The target was an alpha/beta hydrolase with this sequence: MNIVYIHGLDSKLSNDKKEILQKFGNVIAPEVDYYSNANAIESLIEKLKNEEVQVIIGSSMGGFAAYYISTALQKPALLFNPALKNRSVEQIIPSVPISAPCFKQFVLGNLDDVVNPGDTLAFISKTFNEFTEFQIHLRRGLTHNIPLDVLEEEVSSFLNNAGLDY

The starting binder was a nanobody (VHH) with this sequence: EVQLLESGGGEVQPGGSLRLSCAASGFTFSSHGMSWYRQAPGKQREWVSEITRRGSTYYAESVKGRFTISRDNAKNTLYLQMSSLRAEDTAVYYCAKTFDDDYSESELHWGQGTLVTVKP

Co-folded model of the target and the binder:
Amino acid sequence: MNIVYIHGLDSKLSNDKKEILQKFGNVIAPEVDYYSNANAIESLIEKLKNEEVQVIIGSSMGGFAAYYISTALQKPALLFNPALKNRSVEQIIPSVPISAPCFKQFVLGNLDDVVNPGDTLAFISKTFNEFTEFQIHLRRGLTHNIPLDVLEEEVSSFLNNAGLDY
Amino acid sequence: EVQLLESGGGEVQPGGSLRLSCAASGFTFSSHGMSWYRQAPGKQREWVSEITRRGSTYYAESVKGRFTISRDNAKNTLYLQMSSLRAEDTAVYYCAKTFDDDYSESELHWGQGTLVTVKP
């Protein structure tokens, strides 16, 4: 199974988190420069078309990117505290034809002081359509930072919910 | 409350060795990756090494082959064995929980550090 991880602003996937994801499949973690490329989402879509991507995972700014990449590639996504409403570095959102349901699992921290979970829920409630298929996990005690045990738990849950063997 | 206490620094001749320790409390040590950073006078803090919760080790190119990171989860302690020390290794050394793409400023914690001086 090929798992794509989209990192957030000014950072990359830690070796601890990569080791967790590697329990479930082969990890593809492209480097993204959101500052110099306002079309990073479209660039990632183009790059990933040639990979046998099965799932897309992202956090914060990377969660925002993964949300749209998931729809474009028609692959399920796991989104941790995705920055769907506001971003400190804006990106052009590519126009993506929507032709089928695409499963997304949201993990939101009730204590996230970087990406407001209320803003994320409001965004989600305003984007419902005939293709919406979500699970939303608002976790008590969770901040912006995703503990390693929470990551592993949510990845396992997500793959099961998406009907994927691992 | 996260607390990190570095120790083991001192003066050493070029080619010498030192072992740094980091006593950790206020979090479940065994559940986190740990890192060493250093800050030379007048320079920005730079990453040196990390060890994952499972024990995989990673090093900056400048220290690879000379430094060894290790951890003792029973003692909540992180170590850095330094050998073949050079003048450019002179810095204040800090331990930290390993940073990731989802870190928050409110979750960053630094100790006072421990000074390593390698004589010219």

The site comprised the target's loop from His7 to Ser14, the helix carrying Asn15, Asp16, Lys17, Glu19 and Ile20, a stretch from His144 to Leu148, and the strand residues Tyr5 and Ser59. The binder's CDR1 and CDR2 mainly faced the helix, while CDR3 reached toward the loops. Numbering is sequential along each chain and follows no antibody scheme. All structures and changes in binding were computed, and none was checked by experiment. Each round was built on the reference, the best design up to that point, and compared with it.

Round 1 put asparagine in place of Thr52 and serine in place of Asp100. Thr52, in CDR2, had rested against the target's Asn15 and Asp16 and hydrogen-bonded to Glu19. Asp100, in CDR3, had bonded to target Ser14 and formed a salt bridge with Lys17. The pair was predicted to weaken binding greatly and was dropped. No reliable pose emerged. Losing the charge pairing or threonine's fit could have been responsible.

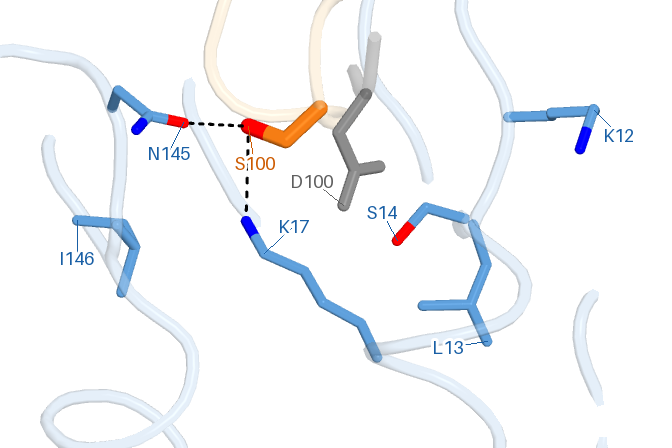
Serine in place of Asp100 near target Ser14 and Lys17, with the old side chain gray, the new one orange and target residues blue. These views use one predicted model apiece and draw its polar contacts as dashes; some don't hold up in repeat predictions, and the text doesn't count them.

Round 2 tried asparagine in place of Gly33 and arginine in place of Ser104. The backbone of Gly33, in CDR1, had hydrogen-bonded to target Asp16, while Ser104, in CDR3, only grazed Val114 and His144. The calculation strongly disfavored the variant and could not place it with confidence. Both side chains grew, so crowding was a possible cause.

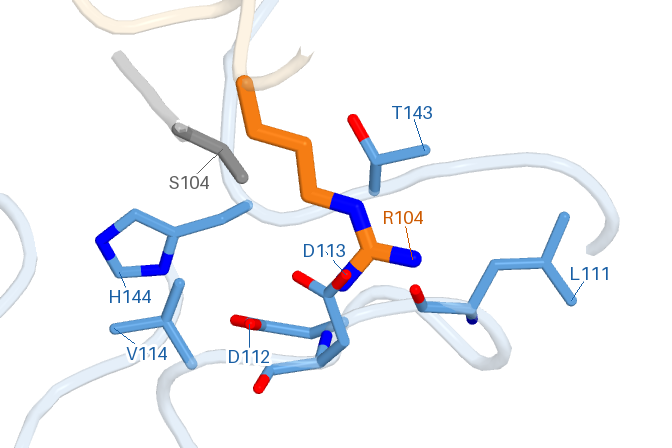
Arginine in place of Ser104, overlaid on the reference pose near target Val114 and His144.

In round 3, serine went in place of Arg54 and leucine in place of Asp101. Arg54, in CDR2, had sat near the like-charged target Lys23. Asp101, in CDR3, had hydrogen-bonded to target Tyr5, Ser11 and the Gly8 backbone. This design was predicted to bind far more weakly, so the start remained the reference. Its pose was uncertain, but leucine's side chain cannot accept hydrogen bonds and probably suited that polar pocket poorly.

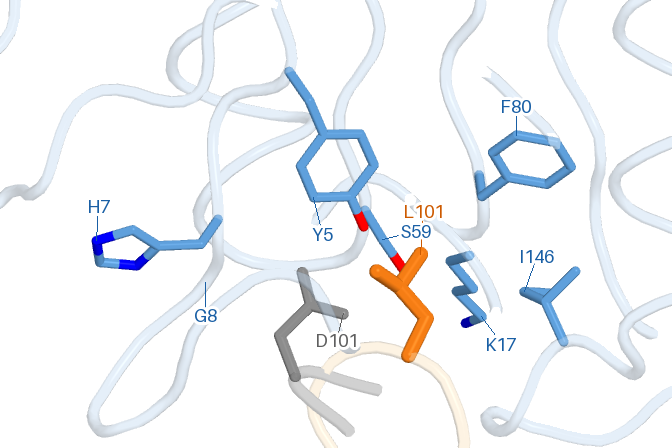
Leucine in place of Asp101, overlaid on the reference pose near target Tyr5, His7 and Gly8.

Round 4 combined phenylalanine in place of Arg53 with serine in place of Arg54. Arg53 had lain against target Leu148 and formed salt bridges with Asp149 and Glu152, while Arg54 faced Lys23. The mutations were predicted to strengthen binding, and both were carried forward. Phe53 kept the backbone bond to target Asp16 and nestled against Asp16, Ile20 and Leu148, and Ser54 hydrogen-bonded to Glu19. Nonpolar contact, relief of repulsion or both apparently outweighed the lost salt bridges. That Ser54 was tolerated here also pointed to leucine as the problem in round 3.

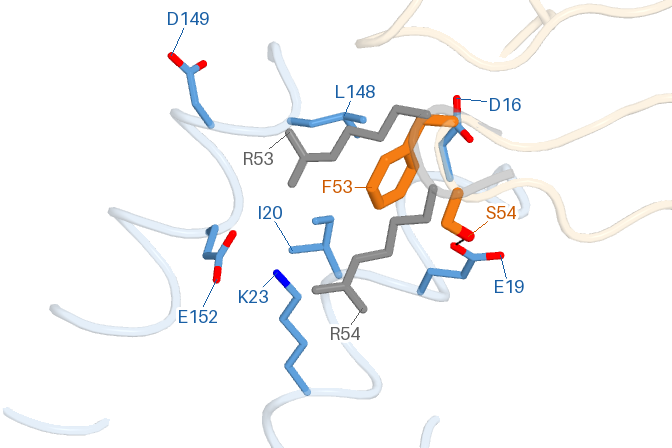
Phenylalanine in place of Arg53 and serine in place of Arg54, with target Glu19, Ile20, Lys23 and Leu148.

Round 5 placed glutamate in CDR2 in place of Ser56, which had hydrogen-bonded to target Glu19. Predicted binding was essentially unchanged, and the reference kept serine. Glu56 made only glancing contact with Glu19, suggesting that the serine's bond contributed little.

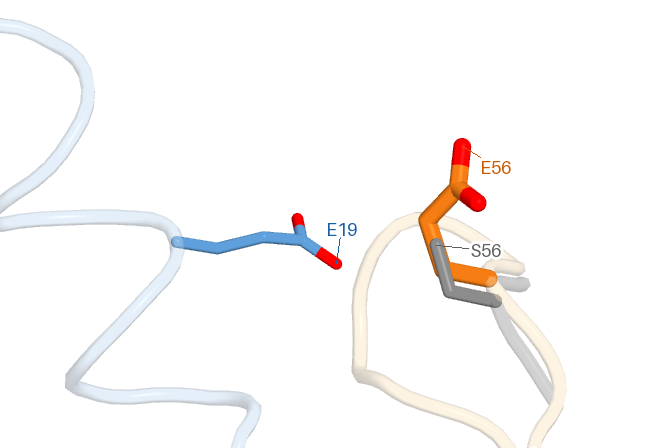
Glutamate in place of Ser56, beside target Glu19.

Round 6 introduced histidine in place of Phe53 and threonine in place of Ser56. The phenylalanine had contacted target Asp16, Ile20 and Leu148, and the serine had bonded to Glu19. The calculation favored this variant, which became the reference. His53 retained those contacts and added a hydrogen bond to Asp16, while Thr56 preserved the bond to Glu19. The binder's Thr52 regained a contact with Asp16 lost in round 4, although its Glu50 now lay near that like charge. A ring able to hydrogen-bond plausibly suited this partly polar patch, but neither mutation was tested alone.

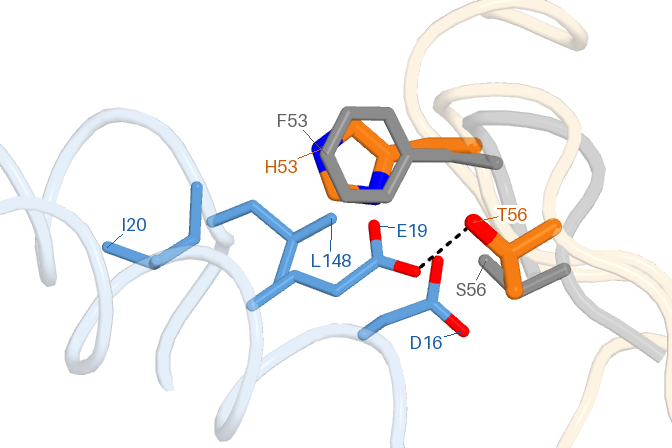
Histidine in place of Phe53 and threonine in place of Ser56, with target Asp16, Glu19, Ile20 and Leu148.

Round 7 tested methionine in place of Asp100, which had lain against target Ser14 and paired with Lys17. The predicted effect was strongly negative, and aspartate stayed. Met100 merely brushed target Asn145, and the binder's Asp101 lost its backbone bond to Lys12. Together with round 1, this suggested that the position needed a negative charge opposite Lys17.

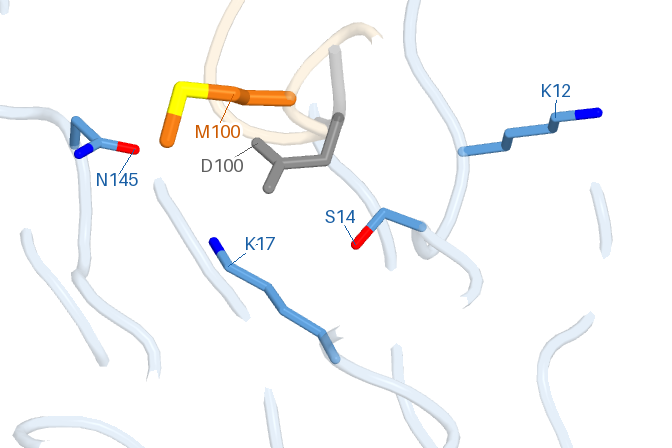
Methionine in place of Asp100, with target Lys12, Ser14, Lys17 and Asn145.

Round 8 used glutamine in place of Glu50 and serine in place of Thr98. Glu50, in CDR2, had hydrogen-bonded to target Asn15 while sitting near Asp16, which Thr98 of CDR3 scarcely reached. The changes were predicted to impair binding severely and were discarded. No dependable pose was found, so contacts could not explain why such conservative mutations cost so much.

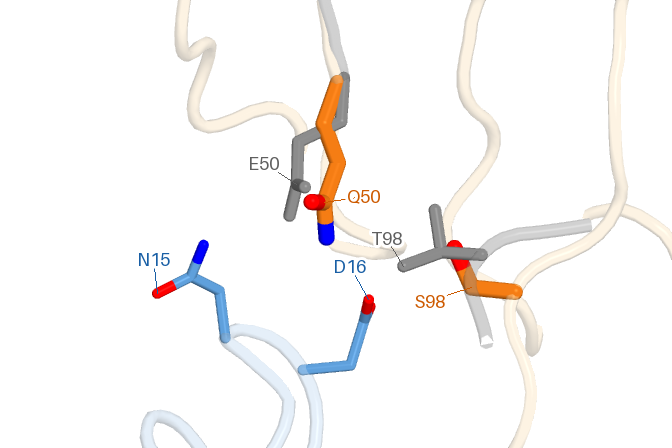
Glutamine in place of Glu50 and serine in place of Thr98, overlaid on the reference pose near target Asn15 and Asp16.

Round 9 put phenylalanine in place of His53 and arginine in place of Ser54, whose side chains had bonded to target Asp16 and Glu19, respectively. Much weaker binding was predicted, and the reference stood. Both side-chain bonds disappeared, Arg54 again approached target Lys23, and the binder's Thr52 lost contact with Asp16. The missing bonds and renewed repulsion probably shared the blame.

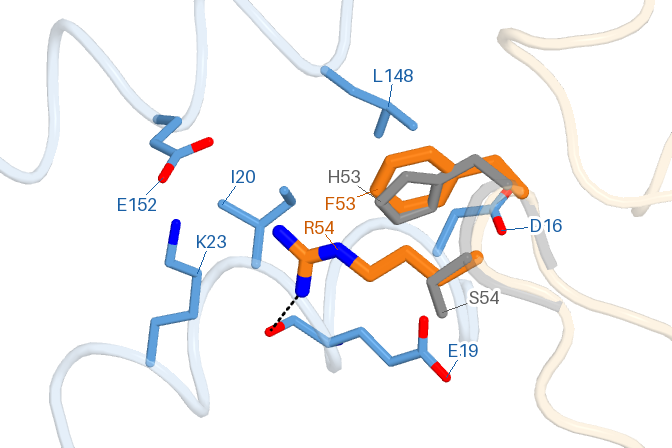
Phenylalanine in place of His53 and arginine in place of Ser54, with target Asp16, Glu19 and Lys23.

Round 10 set proline in place of Phe99, a CDR3 residue that had only skimmed target Ser14. The variant was predicted to bind more tightly and became the reference. Pro99 touched Ser14 just as lightly, but its neighbors' contacts shifted. Asp100 gained a hydrogen bond to the Ser14 backbone, and Asp102 gained a backbone bond to target Asn145 while no longer pressing against Ile146. Proline restricts the backbone, so it may have held the loop in a shape that presented these aspartates well.

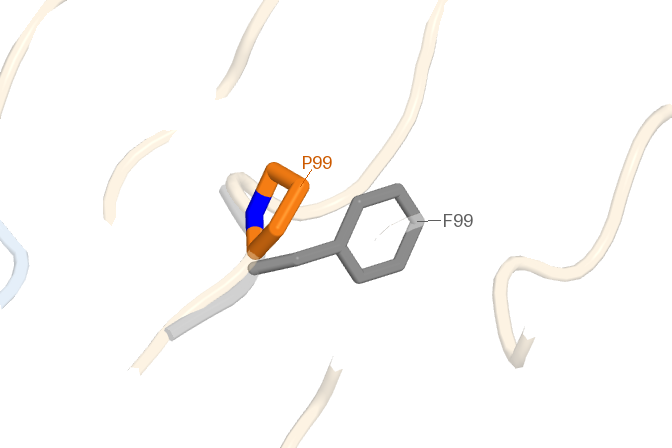
Proline in place of Phe99, with no target residue near enough to be drawn.

Round 11 examined glycine in place of Asp101, which had lain against target Tyr5 and His7 and bonded to Tyr5, Gly8, Ser11 and Lys12. The mutation was predicted to weaken binding and was not kept. Gly101 retained only the backbone bond to Ser11. The binder's Asp100 and Asp102 lost their newly gained bonds, although Asp102 reached target Ser59 and binder Tyr103 settled against Asn145. The pocket appeared to prefer a carboxylate, which neither glycine nor leucine offered.

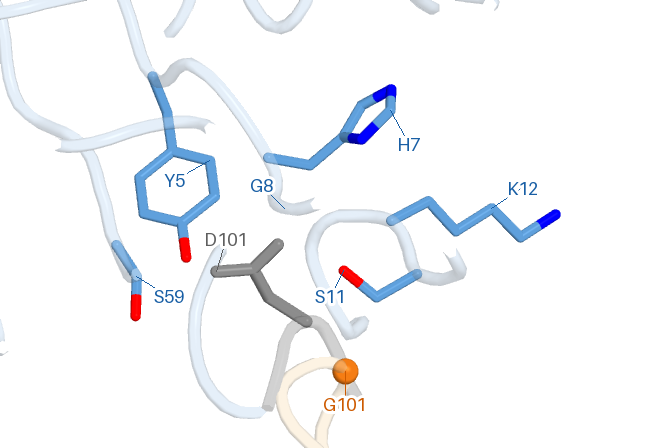
Glycine in place of Asp101, with target Tyr5, His7, Gly8, Ser11 and Lys12.

In round 12, tyrosine stood in place of Ser54, a hydrogen-bond partner of target Glu19. The calculation disfavored it, and serine remained. Tyr54 leaned on Glu19 and Lys23 and bonded to the lysine instead. The larger contact apparently did not compensate for losing a small hydroxyl side chain bonded to Glu19.

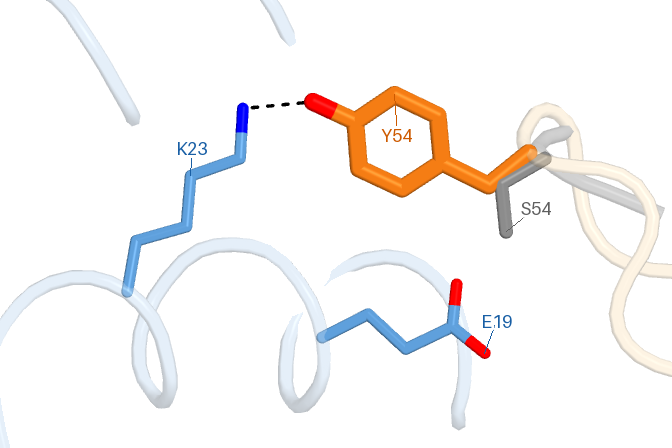
Tyrosine in place of Ser54, with target Glu19 and Lys23.

Round 13 paired arginine in place of Ser54 with glycine in place of Ser106. Ser54 had bonded to target Glu19, whereas Ser106, in CDR3, had no lasting contact with the target. A large loss of binding was predicted, and neither mutation was retained. Arg54 pressed against the like-charged Lys23, Gly106 still made no steady contact, and binder Asp102 lost its backbone bond to Asn145. Repulsion was a likely cause, though a more flexible CDR3 could have contributed.

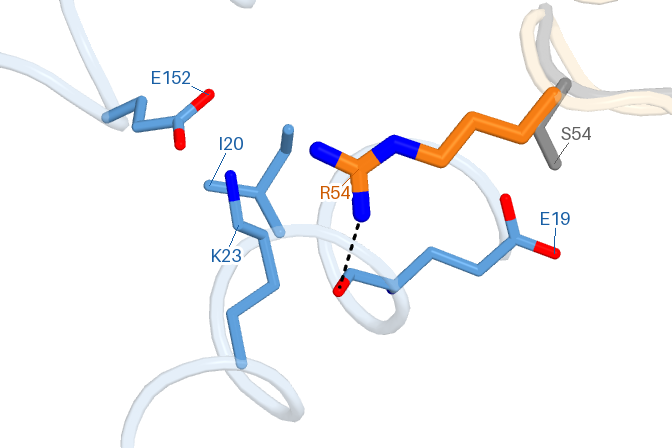
Arginine in place of Ser54, with target Glu19, Ile20, Lys23 and Glu152.

Round 14 changed CDR1, with phenylalanine in place of His32 and lysine in place of Gly33. His32 had lightly touched target Asp16, to which the Gly33 backbone bonded. The variant was heavily disfavored by the calculation and was set aside without a trustworthy pose. As in round 2, there may have been no room for a side chain at position 33, but a second mutation clouded both tests.

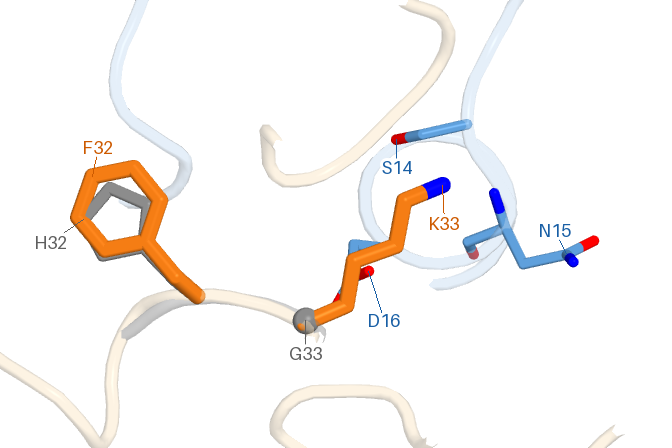
Phenylalanine in place of His32 and lysine in place of Gly33, overlaid on the reference pose near target Ser14, Asn15 and Asp16.

Round 15 brought arginine in place of Ser54 and glutamine in place of Tyr103. The serine had bonded to target Glu19, and the CDR3 tyrosine had made marginal contact with Asn145. The combination was predicted to impair binding greatly, leaving the reference unchanged. Gln103 stayed marginal, while Arg54 lay against Glu19 and near Lys23. The binder's Asp100 lost its bonds to Ser14, and Asp102 its backbone bond to Asn145. Repulsion at position 54 again fitted the result, as did a disturbed CDR3.

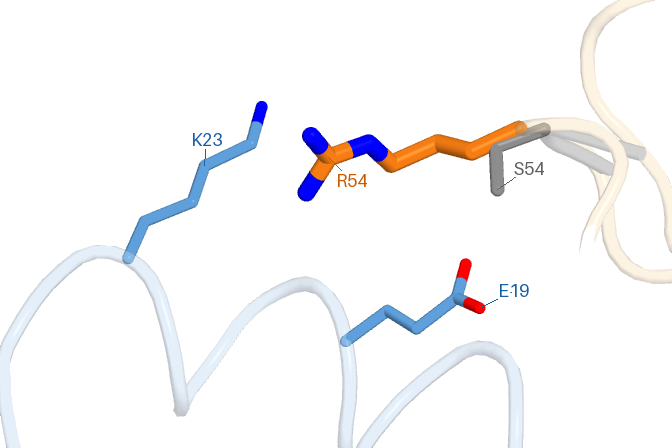
Arginine in place of Ser54, with target Glu19 and Lys23.

The best design overall came from round 10. It carried His53, Ser54, Thr56 and Pro99, had a confidently modelled interface, and was predicted to bind far more tightly than the start. Its sequence was: EVQLLESGGGEVQPGGSLRLSCAASGFTFSSHGMSWYRQAPGKQREWVSEITHSGTTYYAESVKGRFTISRDNAKNTLYLQMSSLRAEDTAVYYCAKTPDDDYSESELHWGQGTLVTVKP

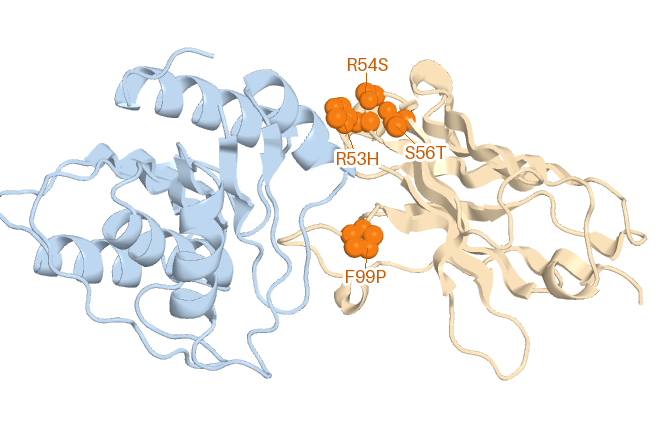
The final complex, with the target pale blue, the binder pale orange and side chains that differ from the start as orange spheres.

The predictions favored a binder with an acidic CDR3: Asp100 against target Ser14 and Lys17, and Asp101 in the polar pocket around Tyr5. Single mutations supported both, as well as proline over phenylalanine at position 99. The binder's Asp102, which met Lys17 and Asn145, and Tyr58, which rested on Asn15, were never varied. Along the target helix, the preferred combination was histidine at 53, between Asp16 and Leu148, with small hydroxyl side chains at 54 and 56 facing Glu19, although 56 also tolerated glutamate. The binder's Gly33, Glu50 and Thr52 seemed best left alone, on the evidence of paired mutations only. The calculations argued against removing the carboxylate at 100 or 101, and against a bulky or positive side chain at 54, next to the target's Lys23.